A binder for this site has to satisfy greasy side chains and charged ones that lie almost shoulder to shoulder, along with glycine-rich loops that offer mostly backbone. The site belongs to a UspA domain-containing protein from Candidatus Coatesbacteria, and the starting design is an 81-residue minibinder that meets it with a sheet and a helix. Every structure and outcome here is a computer prediction, with no experiment to confirm it.

Target: MFKKILIATDGSEYAVRAAEVALDLAHKTGARVLVLSVIDAGVLGDFHGESEKERARVERDMRLAAEGNVEYVLRLAADVGVEATGHVLTGRPNIEMVNLTNSEAADLIVLGRHRRRSIGRIMRSDLAVRLMEDLDCSILVVV

Starting design: MDLLEKIAKELIEYFKDKGKLKIEVAVRDDEYRLLVLFKNKKGNPYYFSMEIDKEAIEDDEDVKEEYLEFIKDYIDFALNR

The predicted pose of the binder on its target:
């Protein structure tokens, strides 16, 4: 029986759909939930603007957006009576997910996935495959 | 690059009355990295980023329409939640 479920969200519809599945499972089993959004450090490095002030503004806006993505799922959790905590981290998405999973002893990770294969190829977004080699816990991919 | 400029122009026109949109592109050896930043009319920020395979976009005009629809769907969903 899963006791602590990590939900990763990037604010997309498919991530929200996956979060709803995970929250329904958590509600039925009494599990607690961790909600995670990762700001990709590579994206921050690529888009550093013309000045330090512009870079700080972009980073602040990306953090506010990630916080809003997490807050949206936390509201969903509250609506169904599931205990949840929110986390926004900066780094490589797969590394930060592994680190949080291990530090919090999560026993299930829930991810969303876009159904169109052409988009998946060009998005390079199959995070589940990248995670399977580094984790000992279960992974649920909602399509 | 011409194709990405056309995509960006179409996105800006599509969302002009829904909020403010900013698109930035970083060029790498085998991919483009796209950052889309947008704010709704209340000033709430949203973003996503994606990596686009140069070979895929150069080889298939139909793939351009799939990129465009994906990006529109993401932004519309974020603005309506």
């Amino acid at each position: 029986m899963f006791k602590k479920i990590l939900i990763a969200t990037d604010g997309s519809e498919y991530a929200v759909r996956a979060a709803e599945v995970a929250l329904d499972l958590a509600h039925k089993t009494g599990a607690r939930v961790l909600v995670l959004s990762v700001i990709d450090a590579g994206v921050l490095g690529d888009f550093h603007g013309e000045s330090e002030k512009e870079r700080a503004r972009v980073e602040r806006d990306m953090r506010l957006a990630a916080e809003g993505n997490v807050e949206y799922v936390l509201r969903l959790a509250a609506d169904v009576g599931v205990e949840a905590t929110g986390h926004v981290l900066t780094g490589r998405p797969n590394i930060e997910m592994v680190n949080l999973t291990n530090s919090e002893a999560a026993d299930l990770i829930v991810l969303g996935r876009h159904r169109r294969r052409s988009i998946g190829r060009i998005m390079r977004s199959d995070l589940a495959v990248r995670l399977m080699e580094d984790l000992d816990c279960s992974i649920l991919v909602v399509v | 690059m011409d194709l990405l400029e056309k995509i960006a122009k179409e996105l800006i026109e599509y969302f002009k009355d829904k909020g403010k949109l900013k698109i930035e592109v970083a060029v790498r050896d085998d991919e483009y990295r796209l950052l889309v930043l947008f704010k709704n009319k209340k000033g709430n920020p949203y973003y996503f980023s994606m990596e686009i395979d140069k070979e895929a976009i150069e080889d298939d005009e139909d793939v351009k329409e799939e990129y465009l629809e994906f990006i529109k769907d993401y932004i519309d969903f974020a603005l309506n939640r």

Each trial mutates the best design so far and is compared with it.

Q: What is the best estimate for F to Y at position 70: does it strengthen, weaken or preserve binding?

A: Preserves it, by this estimate. Position 70 sits on the binder's second helix, where either ring rests against target Y14, H114, I119 and M123. The added hydroxyl finds no hydrogen-bond partner, which may be why it earns nothing. F70 stays.

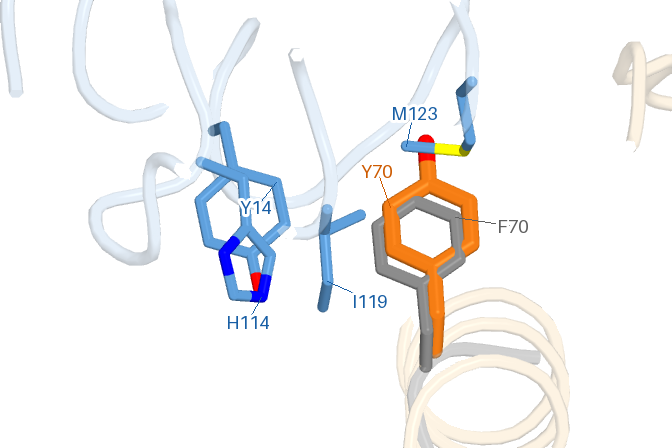
F to Y at position 70 beside target Y14, H114, I119 and M123, with the old side chain gray, the new one orange and target residues blue. Only one of the repeated predictions is pictured each time, with dashes for its possible hydrogen bonds; the text goes by what most predictions agree on, which may be fewer bonds.

Q: If the binder carried R to Q at position 81, would binding get stronger?

A: No, it is predicted to weaken. R81, at the binder's tip, hydrogen-bonds to target N69 and the backbone of G11, and lies against Y72. Glutamine keeps only the Y72 contact. It probably lacks the reach and the array of hydrogen-bond donors that arginine brings, so R81 is retained.

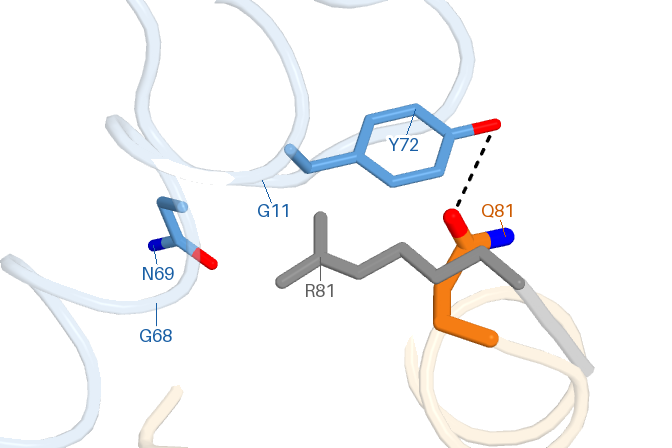
R to Q at position 81, with target G11, G68, N69 and Y72.

Q: Does L to Q at position 37 sacrifice binding strength?

A: Yes, predicted strength is sacrificed. L37 extends from the binder's second strand onto target V58, a natural pairing of hydrocarbons. Glutamine gives that up and only grazes target F47. A polar amide seems a poor fit for this greasy patch, and the leucine remains.

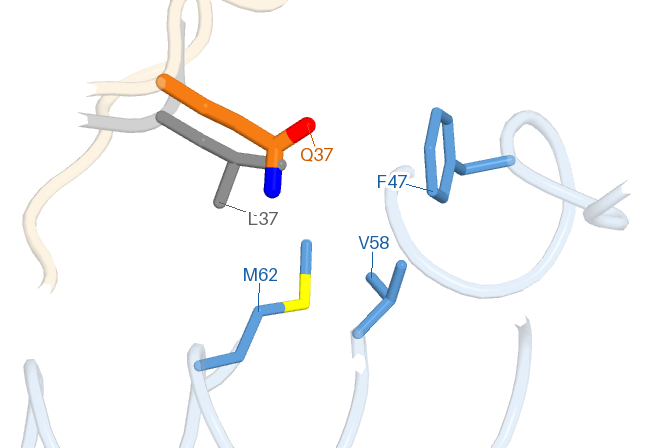
L to Q at position 37, with target F47, V58 and M62.

Q: Is D to M at position 30 bad news for binding?

A: Neither good nor bad, in the model. Neither side chain makes lasting contact with the target from this binder loop, so the change in chemistry has little to act on. The mutation is set aside.

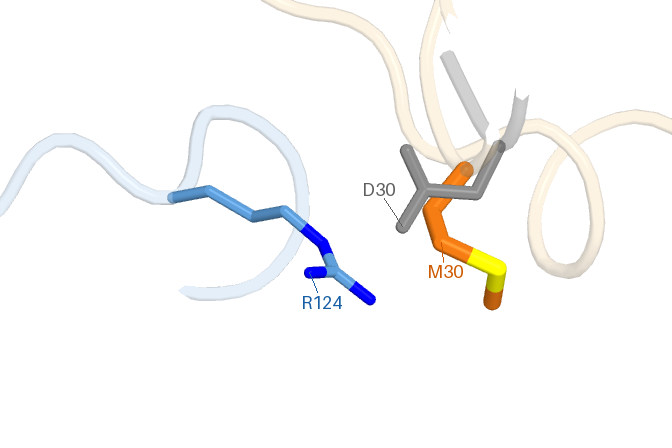
D to M at position 30, with target R124.

Q: What is the predicted binding consequence of P to W at position 45?

A: Decline. P45, on the binder's third strand, sits against target D61 and L64. Tryptophan touches both and adds A65, but salt bridges from binder K39 to target D61 and binder E66 to target R116 disappear. The bulky ring may disturb the fit, although the contacts don't settle the cause. Proline stays.

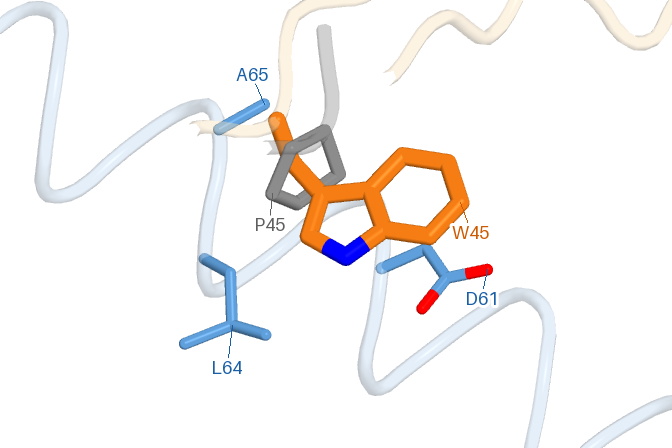
P to W at position 45, with target D61, L64 and A65.

Q: Does R to V at position 33 strengthen, weaken or preserve binding?

A: Preserves it, by this estimate. On the binder's second strand, R33 touches target V43 and F47 and forms a salt bridge with D46. Valine retains just the F47 contact, suggesting that this bridge is dispensable. With nothing gained, R33 is kept.

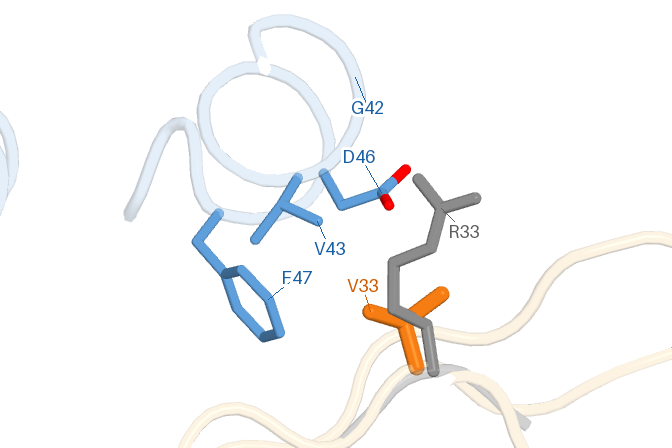
R to V at position 33, with target G42, V43, D46 and F47.

Q: With E to K at position 24, would binding get stronger?

A: Yes, it is predicted to get stronger. Both side chains lean on target F47 from the binder's first strand, but lysine also forms a salt bridge with target E54. Reversing the charge likely turns an acidic neighbor into a partner. K24 joins the best design so far.

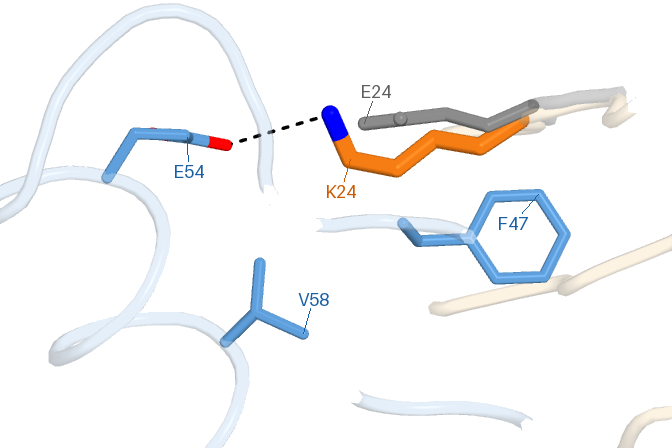
E to K at position 24, with target F47, E54 and V58.

Q: Does combining D to Q at position 53, E to Y at position 66 and F to I at position 70 sacrifice binding strength?

A: No, predicted strength improves. On the binder's second helix, Y66 keeps the glutamate's contact with target I119 and adds I122, while I70 merely brushes H114, where phenylalanine also reached Y14 and I119. On the third strand, Q53 trades a salt bridge with target R124 for a faint touch on M123. Elsewhere, binder D60 pairs with target R121. Covering the isoleucines with a ring is a plausible benefit, but no single mutation can take the credit. All three are carried forward.

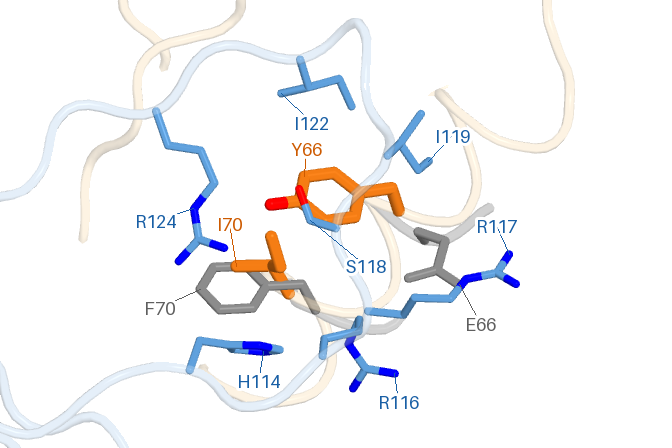
E to Y at position 66 and F to I at position 70, with target H114, R116, R117, S118, I119, I122 and R124.

Q: Is Y to Q at position 74 bad news for binding?

A: Yes, the prediction is bad news. From the binder's second helix, Y74 lies across target G11 and S12 and hydrogen-bonds to the backbone of D10. Glutamine loses that bond and hardly reaches S12. A flat ring with a polar tip appears well suited to this exposed backbone, and tyrosine stays.

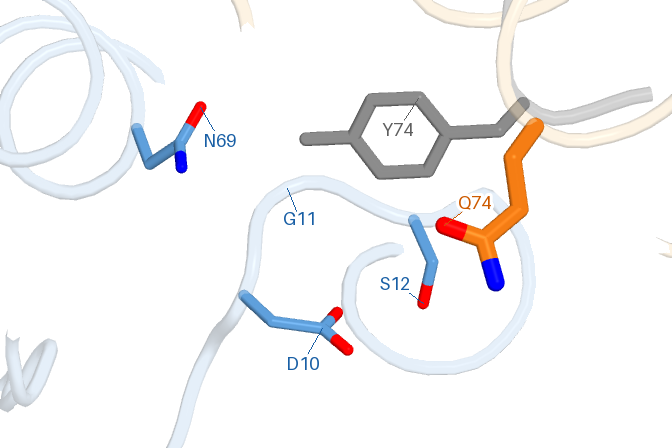
Y to Q at position 74, with target D10, G11, S12 and N69.

Q: What is the predicted effect on binding of D to L at position 73?

A: None. D73, also on the binder's second helix, forms a salt bridge with target R116, whereas leucine only skims H114. Exposed ion pairs compete with water and often contribute little, which could explain the tie. D73 remains.

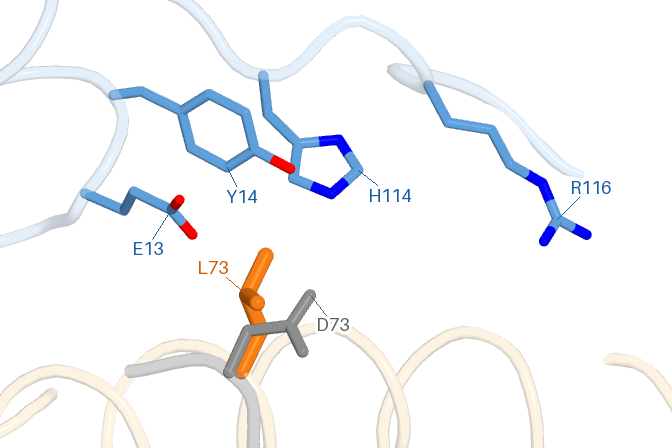
D to L at position 73, with target E13, Y14, H114 and R116.

Q: What is the best estimate for E to I at position 51: stronger, weaker or unchanged binding?

A: Stronger, by this estimate. In the best design so far, E51 on the third strand has no stable partner. Isoleucine settles onto target G42 and V43, and binder L35 gains contact with target M62. A branched hydrocarbon probably covers this nonpolar stretch better than a carboxylate that prefers water. I51 is adopted.

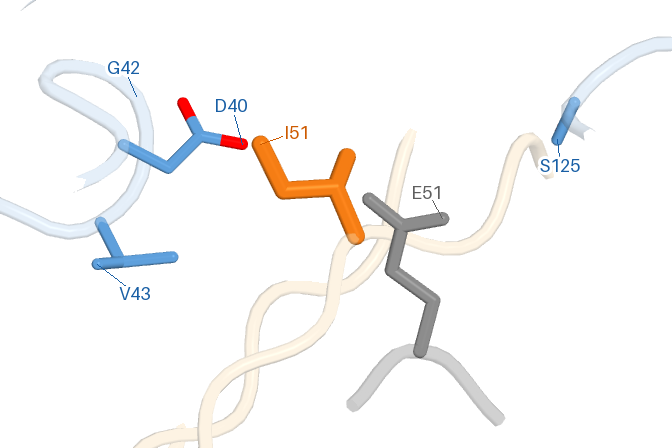
E to I at position 51, with target D40, G42, V43 and S125.

Q: If the binder carried Y to K at position 46, would it bind more strongly?

A: Yes, stronger binding is predicted. Yet both side chains, on the binder's third strand, make only glancing contact with target A65 and N69. The contacts don't explain the gain. K46 goes into the best design so far.

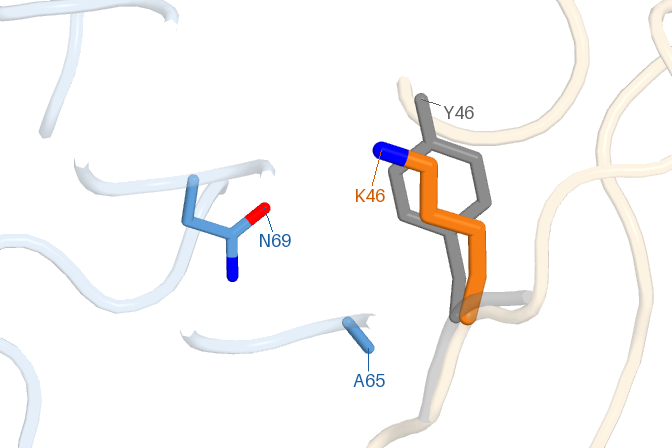
Y to K at position 46, with target A65 and N69.

Q: Does Y to W at position 74 sacrifice binding strength?

A: Yes, and the predicted loss is large. Tryptophan still covers target D10, G11 and S12, but the hydrogen bond to the D10 backbone is gone. Farther away, binder E55 and A56 lose their hold on target R121, and A56 also leaves I122. Since glutamine fell short too, the site seems to need tyrosine's particular shape and hydroxyl placement. Y74 is retained.

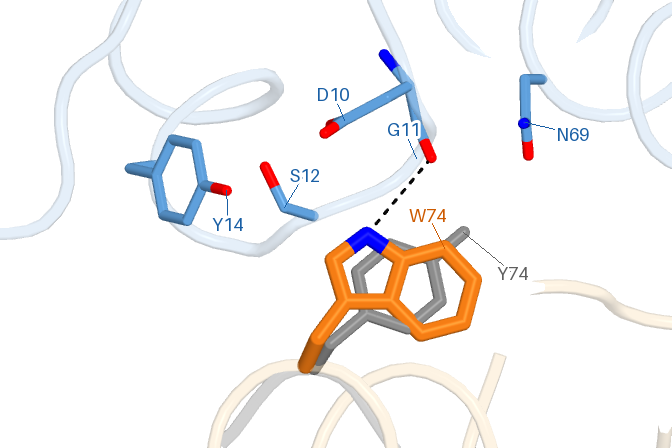
Y to W at position 74, with target D10, G11, S12, Y14 and N69.

Q: Is I to Q at position 70 bad news for binding?

A: Yes, according to the model. Either side chain reaches from the binder's helix to target H114, so the local contacts say little, though binder R33 loses target G42 and binder L35 loses target M62. Position 70 may prefer a largely nonpolar surface, which phenylalanine, tyrosine and isoleucine all offer. I70 stays.

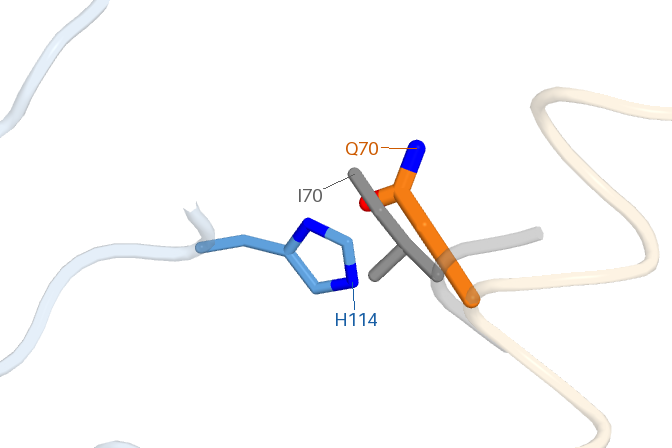
I to Q at position 70, with target H114.

Q: What predicted effect does E to D at position 69 have on binding?

A: None. E69, on the binder's second helix, rests against target H114 and R116 and forms a salt bridge with the latter. The shorter aspartate drops the packing but keeps the bridge, while binder D73 moves against H114. Either acid appears adequate, and E69 remains.

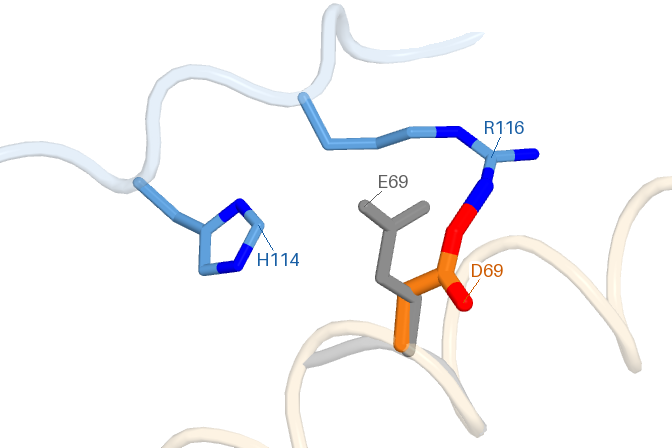
E to D at position 69, with target H114 and R116.

Q: Taken together, do E to W at position 58, Y to W at position 74 and R to S at position 81 strengthen, weaken or preserve binding?

A: They weaken it, by this estimate. In a binder loop, W58 exchanges a salt bridge with target R121 for contact with I119 and I122. W74 again lacks the bond to the target's D10 backbone, and S81 leaves target N69 and Y72 altogether. Earlier results make positions 74 and 81 likely culprits, while the effect of W58 can't be separated. None is kept.

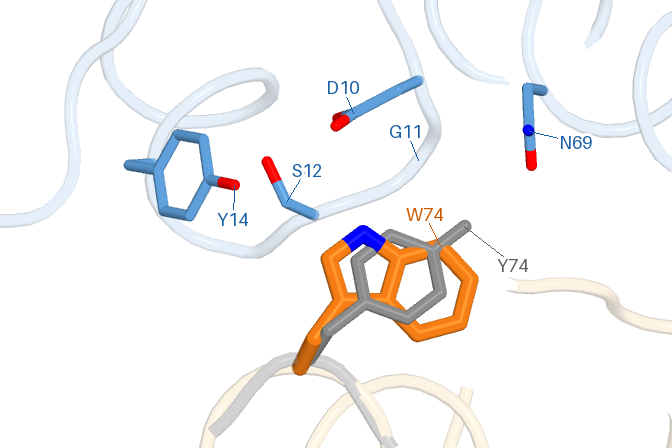
Y to W at position 74, with target D10, G11, S12, Y14 and N69.

Q: With E to F at position 58, Y to A at position 66 and I to Y at position 70, would binding get stronger?

A: No, it is expected to weaken instead. F58 forfeits the salt bridge to target R121 and finds no replacement. Binder Y66 had spread over target R116, R117, S118 and I122, hydrogen-bonding to S118, whereas alanine scarcely touches I119 and I122. Y70 keeps target H114, adds I119 and hydrogen-bonds to Y14. The losses plausibly outweigh that gain, but blame can't be assigned to one mutation, and all three are discarded.

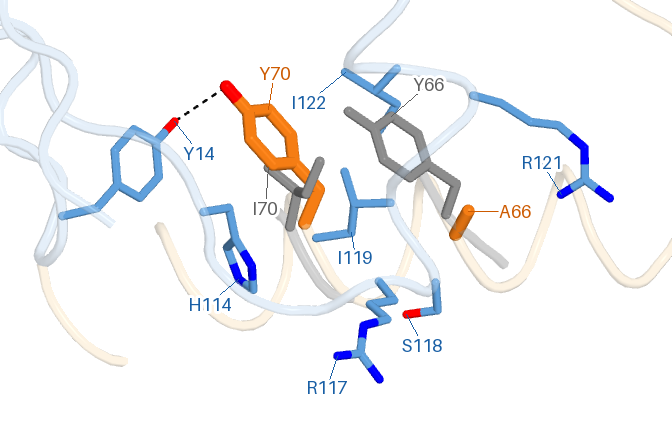
Y to A at position 66 and I to Y at position 70, with target Y14, H114, R117, S118, I119, R121 and I122.

Q: Does K to F at position 24 sacrifice binding strength?

A: Yes, predicted strength drops. Binder K24 now forms salt bridges with target E50 and E54 while lying against F47. Phenylalanine touches F47 and E50 but can't pair with the acids. Lysine outperforms both glutamate and phenylalanine here, which points to its positive charge. K24 stays.

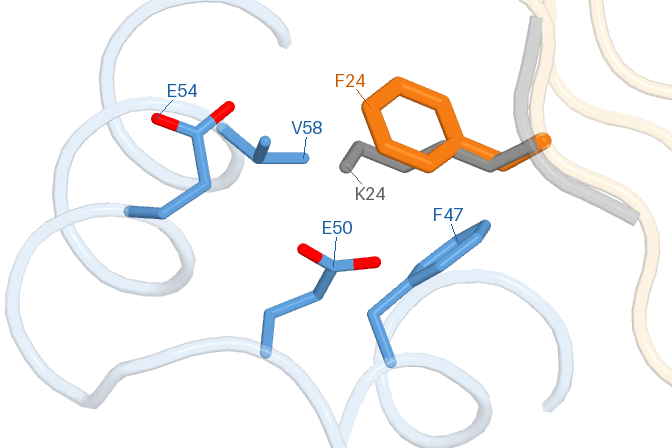
K to F at position 24, with target F47, E50, E54 and V58.

The best design overall carries K24, K46, I51, Q53, Y66 and I70. It is predicted to bind far better than the starting design, and the model is confident in its interface.

Final design: MDLLEKIAKELIEYFKDKGKLKIKVAVRDDEYRLLVLFKNKKGNPKYFSMIIQKEAIEDDEDVKEYYLEIIKDYIDFALNR

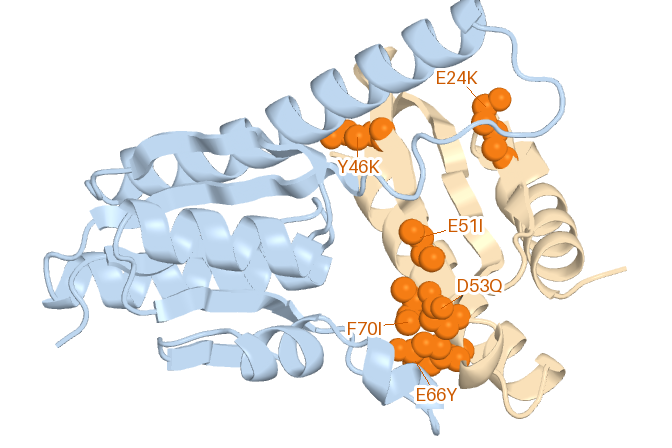
The final complex, with the target pale blue, the binder pale orange and side chains that differ from the start as orange spheres.

So what does this target want? On the binder's sheet, the predictions favor a positive charge at position 24, facing target E50 and E54, and hydrocarbon side chains at 37 and 51, covering target V58 and the G42 and V43 stretch. Binder L35 and Y47 extend that nonpolar face across target F47, M62 and A65. Compact proline is preferred to tryptophan at 45, and lysine to tyrosine at 46, the latter for no evident reason.

Along the binder's second helix and tip, the predictions favor tyrosine at 74 for the target's D10 backbone, arginine at 81 for target N69 and Y72, and a nonpolar side chain at 70 beside target H114. Binder Y66 and E58 engage the target loop around R116 to I122, although their positions were only changed alongside others. Salt bridges from binder positions 33 and 73 look optional, and either acid serves at 69.

The modelled results argue against glutamine at 37, 70 or 74, a shorter side chain at 81 and the loss of positive charge at 24. Above all, they argue against tryptophan at 74, where a larger ring is no substitute for a well-placed tyrosine.